# Redesigning a minibinder for a DUF4219 protein

The target was a DUF4219 domain-containing protein from Pentapetalae.

Target sequence: MAVENNFVQPAIPKFDGHYDHWSMLMENFLRSKEYWSLVETGVPAAAEGVELTEAQQKTIADQKLKDLKVKNYLFQAIDRTIMETILNRDTAKHIWDSMKQKYQGSTRVKRAQLQALRKEFEVLQMKEGESVDAYFARTLIIANKMKIHGENMQQVVIIEKILRSMTSRFDYVVCSVEESNNLDILTIDELQSSLLEAVELMEFLEEEAEEEADKHSTKL

Starting binder: MSPREKRRLLRRLSPLIRYLKYRLDRQFRKIKAAGSGASPEDRRLFTSLFQRLQEAVKRYKRVKAQ

In silico complex, binder last:
Amino acid sequence: MAVENNFVQPAIPKFDGHYDHWSMLMENFLRSKEYWSLVETGVPAAAEGVELTEAQQKTIADQKLKDLKVKNYLFQAIDRTIMETILNRDTAKHIWDSMKQKYQGSTRVKRAQLQALRKEFEVLQMKEGESVDAYFARTLIIANKMKIHGENMQQVVIIEKILRSMTSRFDYVVCSVEESNNLDILTIDELQSSLLEAVELMEFLEEEAEEEADKHSTKL
Amino acid sequence: MSPREKRRLLRRLSPLIRYLKYRLDRQFRKIKAAGSGASPEDRRLFTSLFQRLQEAVKRYKRVKAQ
């Protein structure tokens, strides 16, 4: 049980599995004690072949003492079982960098997020009445999120997905694009421009068919 | 362009557009029925019909706007 007074020391932030939040709290804690440089840049080391002055030796020794203090804070903040998985615990910086590598945006969470995005991309279809621009925007948002999560997605994969998932209204246009282009070198902007031109053709043909139906309605 | 020439051109372009659309529909069904077995000649004809239809519609719109 802690005794509360005007000079309450902040508690050491405990790692709870949420690295981004924990690392922010731990950084603030270490900054408040003026120790953050030992994590950020580490203990200064002599350049090879350079003889240190007595003053330089004392500075490095003081920094090593501070590093030991920061290591002790990290030992208290991190569960023993997690600490045992860290291969290099020589300095506070090594411990910190290992935690960052292991837990920044947890690998399991990142894999689950990427798998959800892959499923969303797979089932994505152009909606009835959706504009070409809106359809491209939805598709590219998902593709870009997948790239941020580490998916290596070639442009041709995106183009092929766009073409096969368009509504049947575009069947002639999709066929024309596939027959008249090398999809391996076609850009997304070129495809979007071609599809927008095709919308103008399709609107004309639909308007023409409506006018012909109106003229022939008396025959039926 | 005179109003009379405009009307004559539009009256000639409309049947051409309907004919090209009809031909394009037939060629599309042929390619889809053949799948991966569609000949290069059949595929080039489809592309040609599509381009000719686009050009005819562009010309129709240009004439109508004058």
């Amino acid at each position: 049980m802690a005794v509360e007074n005007n000079f309450v020391q902040p508690a050491i932030p405990k790692f709870d599995g949420h690295y981004d939040h924990w690392s922010m709290l731990m950084e603030n804690f270490l900054r408040s004690k003026e120790y953050w440089s030992l994590v950020e840049t580490g203990v200064p080391a002599a350049a090879e072949g350079v003889e240190l002055t007595e003053a330089q030796q004392k500075t490095i020794a003081d920094q090593k003492l501070k590093d030991l203090k920061v290591k002790n804070y990290l030992f208290q903040a991190i569960d023993r079982t997690i600490m045992e998985t860290i291969l290099n615990r020589d300095t506070a910086k090594h411990i910190w960098d290992s935690m960052k590598q292991k837990y920044q945006g947890s690998t399991r969470v990142k894999r689950a997020q990427l798998q959800a995005l892959r499923k969303e991309f797979e089932v994505l279809q152009m909606k009835e009445g959706e504009s070409v621009d809106a359809y491209f925007a939805r598709t590219l948002i998902i593709a870009n999120k997948m790239k941020i999560h580490g998916e290596n997605m070639q442009q041709v994969v995106i183009i092929e997905k766009i073409l096969r998932s368009m509504t049947s209204r575009f069947d002639y246009v999709v066929c024309s694009v596939e027959e008249s282009n090398n999809l391996d070198i076609l850009t997304i902007d070129e495809l979007q421009s071609s599809l927008l031109e095709a919308v103008e053709l399709m609107e004309f043909l639909e308007e023409e068919a409506e006018e012909e139906a109106d003229k022939h309605s008396t025959k039926l | 362009m005179s109003p009379r020439e405009k009307r004559r051109l539009l009256r000639r372009l409309s049947p051409l557009i309907r004919y090209l659309k009809y031909r394009l529909d037939r060629q599309f069904r042929k390619i889809k029925a053949a799948g991966s077995g569609a000949s290069p000649e059949d595929r080039r004809l489809f592309t040609s019909l599509f381009q000719r239809l686009q050009e005819a519609v562009k010309r129709y719109k240009r004439v109508k706007a004058q």

All structures and outcomes here were computed rather than measured, with each effect judged by comparing predicted interfaces.

Round 1. The Leu24Phe + Phe28Trp + Phe50Met + Val57Pro variant's predicted affinity sank below the starting binder's. The larger rings at 24 and 28 found no new partners, while Met50 lost the target's Val173 and Pro57 lost its Leu201. Contacts formed elsewhere with target Glu208 and Glu179 evidently did not compensate. Proline can disrupt a helix, but no single replacement could be blamed, and the starting design stayed.

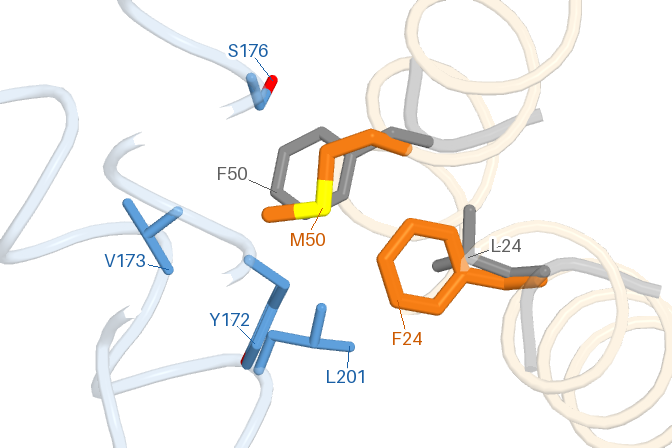
Phe50Met and Leu24Phe by target Tyr172, Val173, Ser176 and Leu201, with old side chains gray, new ones orange and target residues blue. Dashes in these pictures mark polar contacts in a single prediction; the discussion ignores those that don't recur across predictions.

Round 2. As for Phe28Asn + Arg44Lys + Gln51Tyr, the binder ended up binding better in the prediction. On the second helix, Gln51 had lacked a steady partner, whereas Tyr51 lay against the target's Ser176 and Ser180 and hydrogen-bonded to the latter. Asn28, on the first helix, kept target Tyr172 but gave up Asp171 and Cys175, and Lys44 only grazed Glu179. The tyrosine was a plausible but unproven contributor, and all three were carried forward.

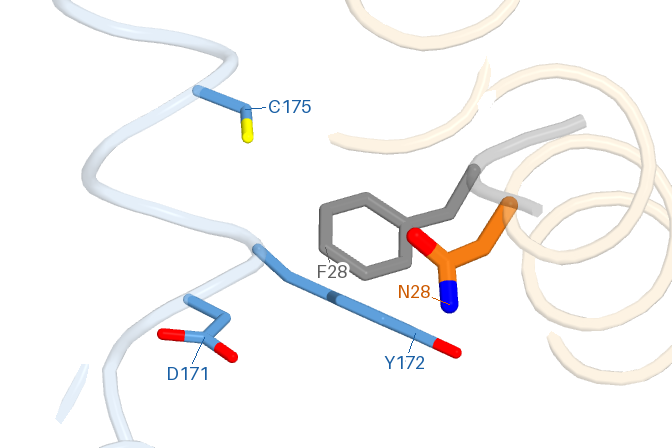
Phe28Asn beside target Asp171, Tyr172 and Cys175.

Round 3. Taken alone, Val57Ala was predicted to bind less tightly than the best design so far. Valine had reached from the second helix to both Leu201 and Phe204 on the target, but alanine reached only Phe204. In this setting, the smaller side chain probably left that hydrophobic patch less well covered. Valine stayed.

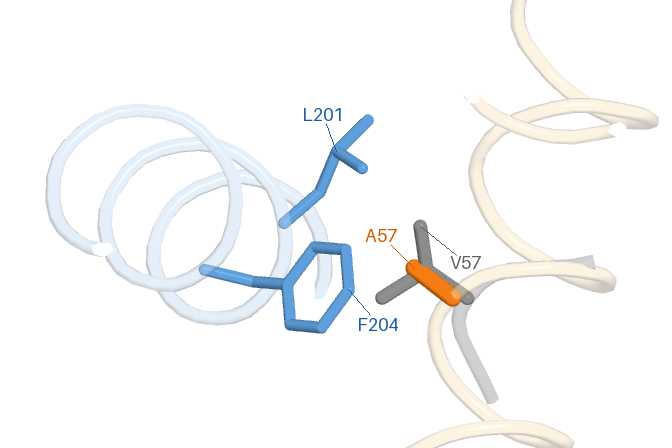
Val57Ala beside target Leu201 and Phe204.

Round 4. The bottom line on Tyr60Phe was essentially unchanged predicted binding. Either ring, near the end of the second helix, rested against the target's Phe204, which suggested that the hydroxyl added little. The binder's Gln54 also met target Leu201, without apparent benefit. Tyrosine was retained.

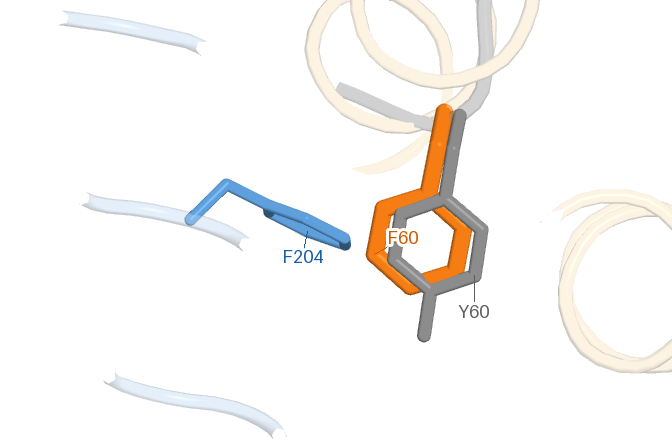
Tyr60Phe beside target Phe204.

Round 5. Next came Tyr51Arg, and the resulting binder was predicted to be far looser than the best design so far. Arginine kept the hydrogen bond to the target's Ser180 but lost the ring's snug fit against both serines. The binder's Thr47 also left target Ser176 and Glu179, although its Arg43 gained a salt bridge to Glu179. The flat aromatic surface thus seemed to matter beyond the hydrogen bond, and Tyr51 stayed.

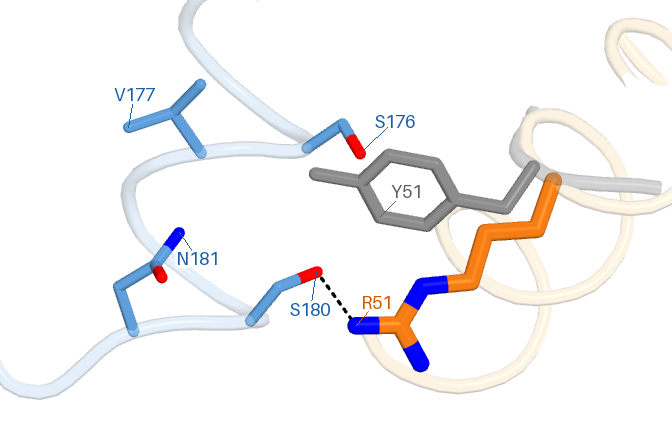
Tyr51Arg among target Ser176, Val177, Ser180 and Asn181.

Round 6. In terms of predicted binding, Lys21Asp was a large step backward. Lysine had leaned from the first helix onto the target's Leu205, and the variant could not be placed on the target with confidence. Aspartate offers little nonpolar surface to a leucine, and its charge may have been unwelcome near acidic target residues such as Glu208. It was discarded.

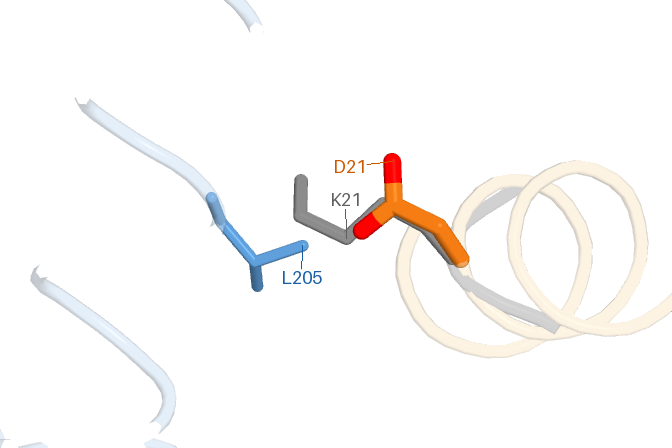
Lys21Asp near target Leu205, with the variant laid onto the earlier design's pose.

Round 7. The Pro40Met + Lys44Leu + Phe46Leu + Val57Ile variant's computed affinity fell far below that of the best design so far. Pro40 and Lys44 had brushed the target's Glu179, Phe46 had met Tyr172, and Val57 had covered Leu201 and Phe204. With no reliable bound arrangement for the variant, contacts could not reveal which change hurt. None was kept.

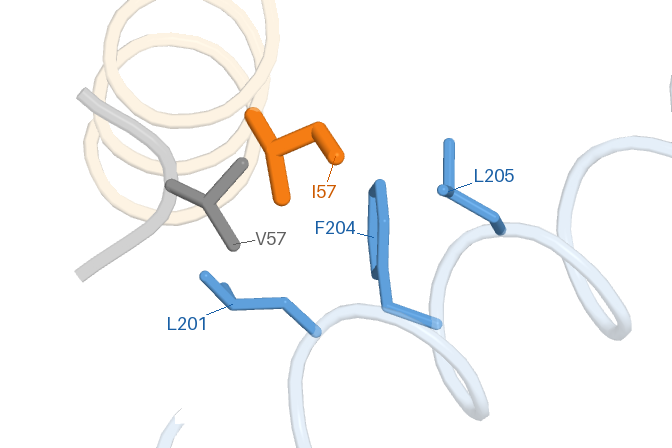
Val57Ile near target Leu201, Phe204 and Leu205.

Round 8. With Lys21Glu + Tyr51Ala + Leu53Met + Tyr60Met, the binder ended up much worse in modelled binding, again without a trustworthy placement. Previously these positions had touched the target's Leu205, the serine pair, Leu201 and Phe204, respectively. An acid at 21 and the missing ring at 51 echoed rounds 6 and 5, making them likely suspects, while the methionines could not be judged separately. The set was dropped.

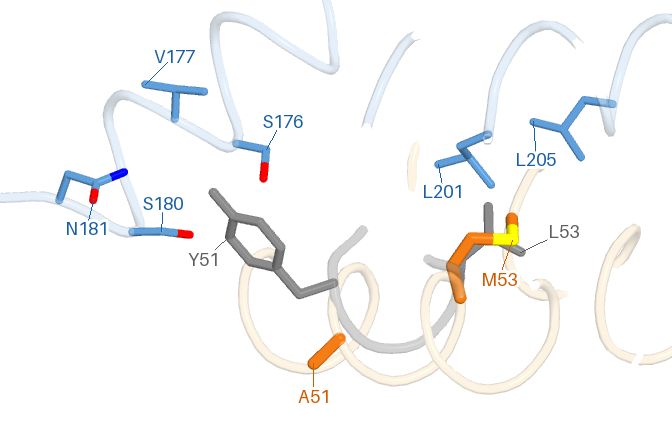
Tyr51Ala and Leu53Met near target Ser176, Ser180, Leu201 and Leu205.

Round 9. On its own, Phe46Leu was expected to bind more tightly than the best design so far. Phenylalanine had touched only the target's Tyr172, while leucine reached Cys175 too. The binder's Lys32, Arg43 and Leu53 gained contacts with target Asp171, Cys175 and Leu205, respectively, though its Asp25 lost a hydrogen bond to Tyr172. Leucine's shape perhaps let the helices settle more closely. It was carried forward, despite having been part of round 7's unsuccessful set.

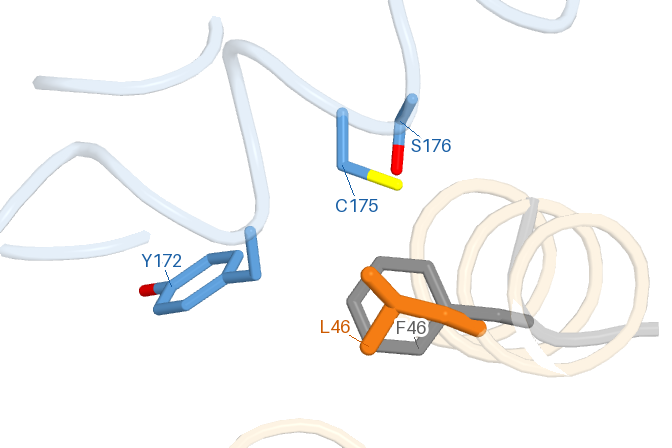
Phe46Leu beside target Tyr172, Cys175 and Ser176.

Round 10. For Val63Ile, the upshot was that predicted binding hardly moved. Neither side chain, close to the binder's C-terminus, made lasting contact with the target, so the extra carbon presumably had nothing to engage. Valine remained.

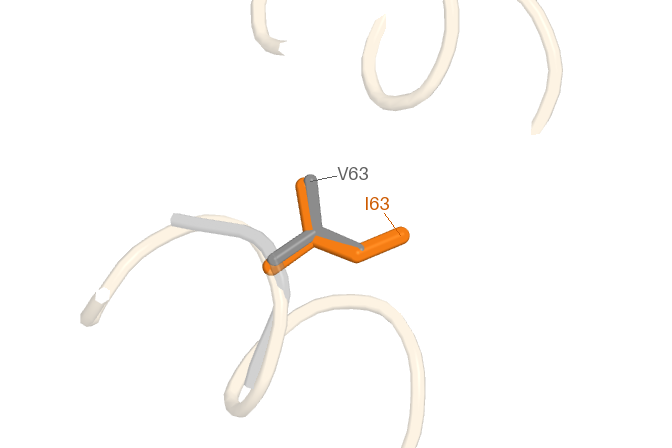
Val63Ile, with no target residue close enough to be drawn.

Round 11. Leu46Val + Lys58Phe + Lys61Phe was evaluated next, and the result was a far looser binder in the prediction, with no dependable position on the target. Leu46 had touched the target's Tyr172 and Cys175, Lys58 had formed a salt bridge with Glu197, and Lys61 had lain against Phe204. Shortening the leucine or removing positive charge opposite an acidic surface could each have been costly. All three were set aside.

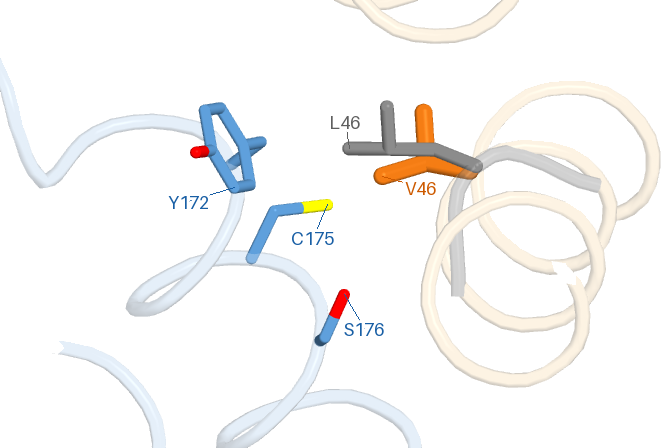
Leu46Val near target Tyr172, Cys175 and Ser176.

Round 12. For modelled binding, Leu46Met + Phe50Trp + Tyr51Thr was a step back from the best design so far. Met46 kept leucine's partners, and Trp50 added the target's Ala198 to those of phenylalanine. Thr51, however, merely skimmed target Ser176 and lost Ser180. Contacts with target Phe204, Asp171 and Glu197 also lapsed elsewhere, while others formed with Tyr172 and Glu178. Losing the tyrosine was a plausible cause, though not isolated, and nothing was kept.

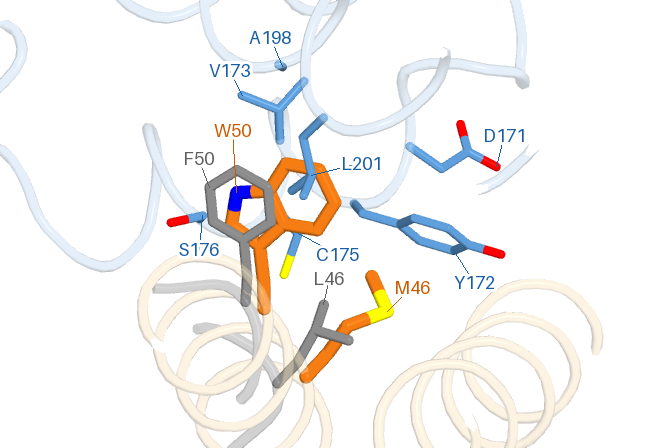
Phe50Trp and Leu46Met by target Tyr172, Val173, Cys175, Ser176, Ala198 and Leu201.

Round 13. The Lys21His + Phe50Tyr + Val57Ala + Lys64Arg variant's predicted affinity rose above that of the best design so far. His21 kept the target's Leu205, Tyr50 kept all of phenylalanine's partners, and the newly introduced Arg64 lightly touched Phe204 and Glu208. Ala57 again lost target Leu201, but the binder's Gln54 now touched that leucine and hydrogen-bonded to the backbone of target Glu197. This may have offset alanine's earlier cost, though the contacts did not single out a cause. All four were carried forward.

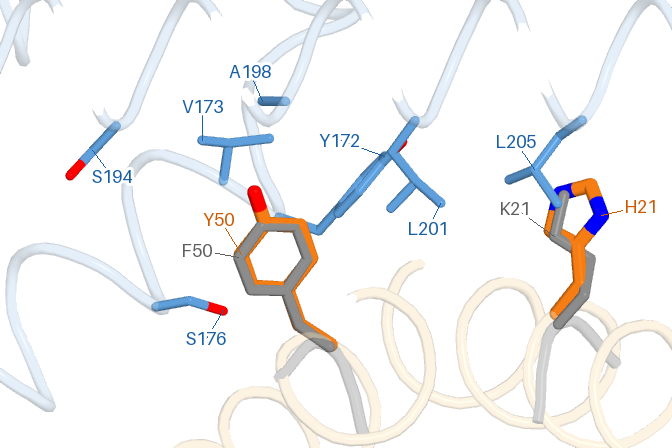
Phe50Tyr and Lys21His by target Tyr172, Val173, Ser176, Leu201 and Leu205.

Round 14. As for Ile17Leu + Asn28Leu + Lys58Leu, the binder ended up far weaker in the prediction. Leu17 still met the target's Phe204, and Leu28 added Asp171 to Tyr172, but Leu58 could not maintain the salt bridge to Glu197. The binder's Arg43, Leu46 and Tyr51 also slipped away from target Glu179, Tyr172 and Ser180, respectively. The lost charge pair may have contributed to this wider loosening. The variant was dropped.

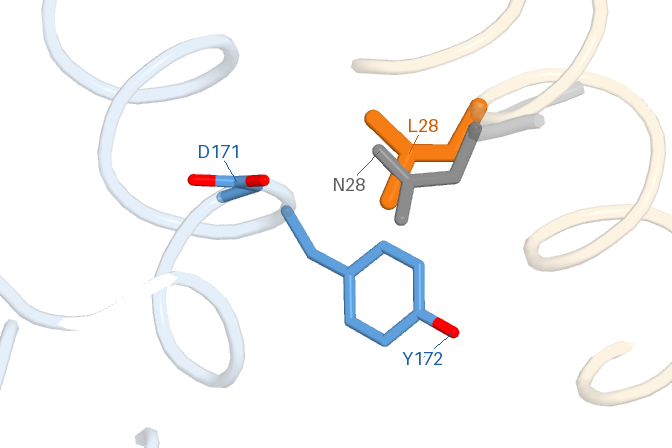
Asn28Leu beside target Asp171 and Tyr172.

Round 15. Taken together, Lys32Arg + Gln54Val + Tyr60Asn was expected to bind about as tightly as the best design so far. Arg32 preserved the salt bridge to the target's Asp171 and added a hydrogen bond to the backbone of Ser168. Val54 touched Glu197 but surrendered glutamine's hydrogen bond and its Leu201 contact, while Asn60 still reached Phe204. The binder's Arg64 also paired with target Glu211. Gains and losses may have cancelled, and the set was not adopted.

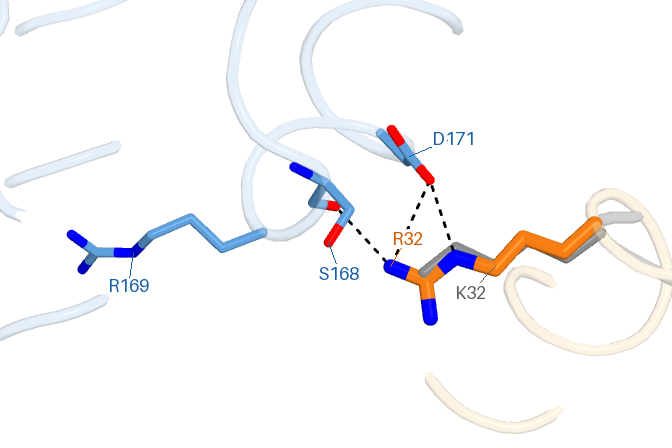
Lys32Arg beside target Ser168, Arg169 and Asp171.

Round 16. The verdict on Lys44Tyr + Tyr51Met + Leu53Val was much poorer predicted binding. Tyr44 lost lysine's faint contact with the target's Glu179, and Met51 only grazed Ser180, without a hydrogen bond. Val53 kept target Leu201 and Leu205, but the binder's Gln54 and Lys58 both let go of target Glu197. The result fitted the other losses of Tyr51, although the replacements could not be separated. None was kept.

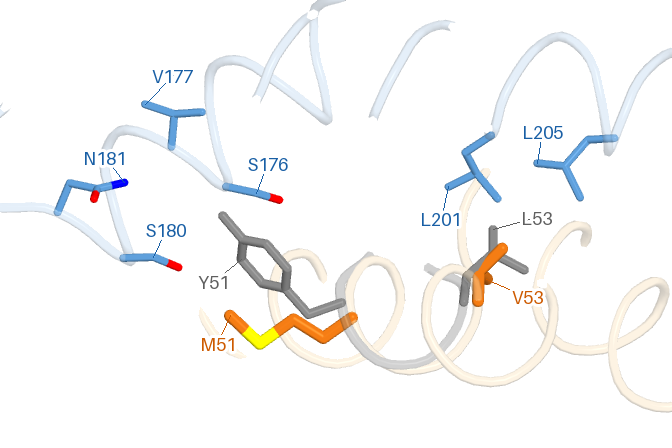
Tyr51Met and Leu53Val near target Ser176, Ser180, Leu201 and Leu205.

The best design overall came from round 13. It carried Lys21His + Phe28Asn + Arg44Lys + Phe46Leu + Phe50Tyr + Gln51Tyr + Val57Ala + Lys64Arg and was predicted, with a confidently modelled interface, to bind far better than the start.

Final binder: MSPREKRRLLRRLSPLIRYLHYRLDRQNRKIKAAGSGASPEDRKLLTSLYYRLQEAAKRYKRVRAQ

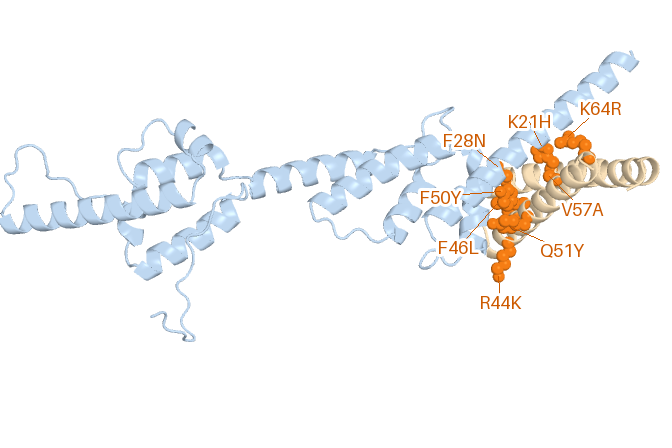
The final complex, with the target pale blue, the binder pale orange and side chains that differ from the start as orange spheres.

For this target, the predictions favored covering two helical stretches, around its Tyr172 and its Leu201 to Leu205. An aromatic residue at binder position 50 bridged them, with leucine at 46 against target Tyr172 and Cys175, and Leu24 and Asn28 also meeting Tyr172. Tyrosine at 51 supplied both a ring and a hydrogen bond at the target's serine pair, and every variant that removed it fared worse. The binder's Ile17, His21, Leu53 and Ala57 covered the hydrophobic patch, where Tyr60 tolerated substitution. Around the edges, the favored design paired Lys32 with target Asp171, and Lys58 and Gln54 with target Glu197.

The predictions argued against an acid at 21, against losing Tyr51 and, less directly, against a hydrophobic residue in place of Lys58. Position 57 called for care, since alanine was unfavorable alone yet belonged to the best combination.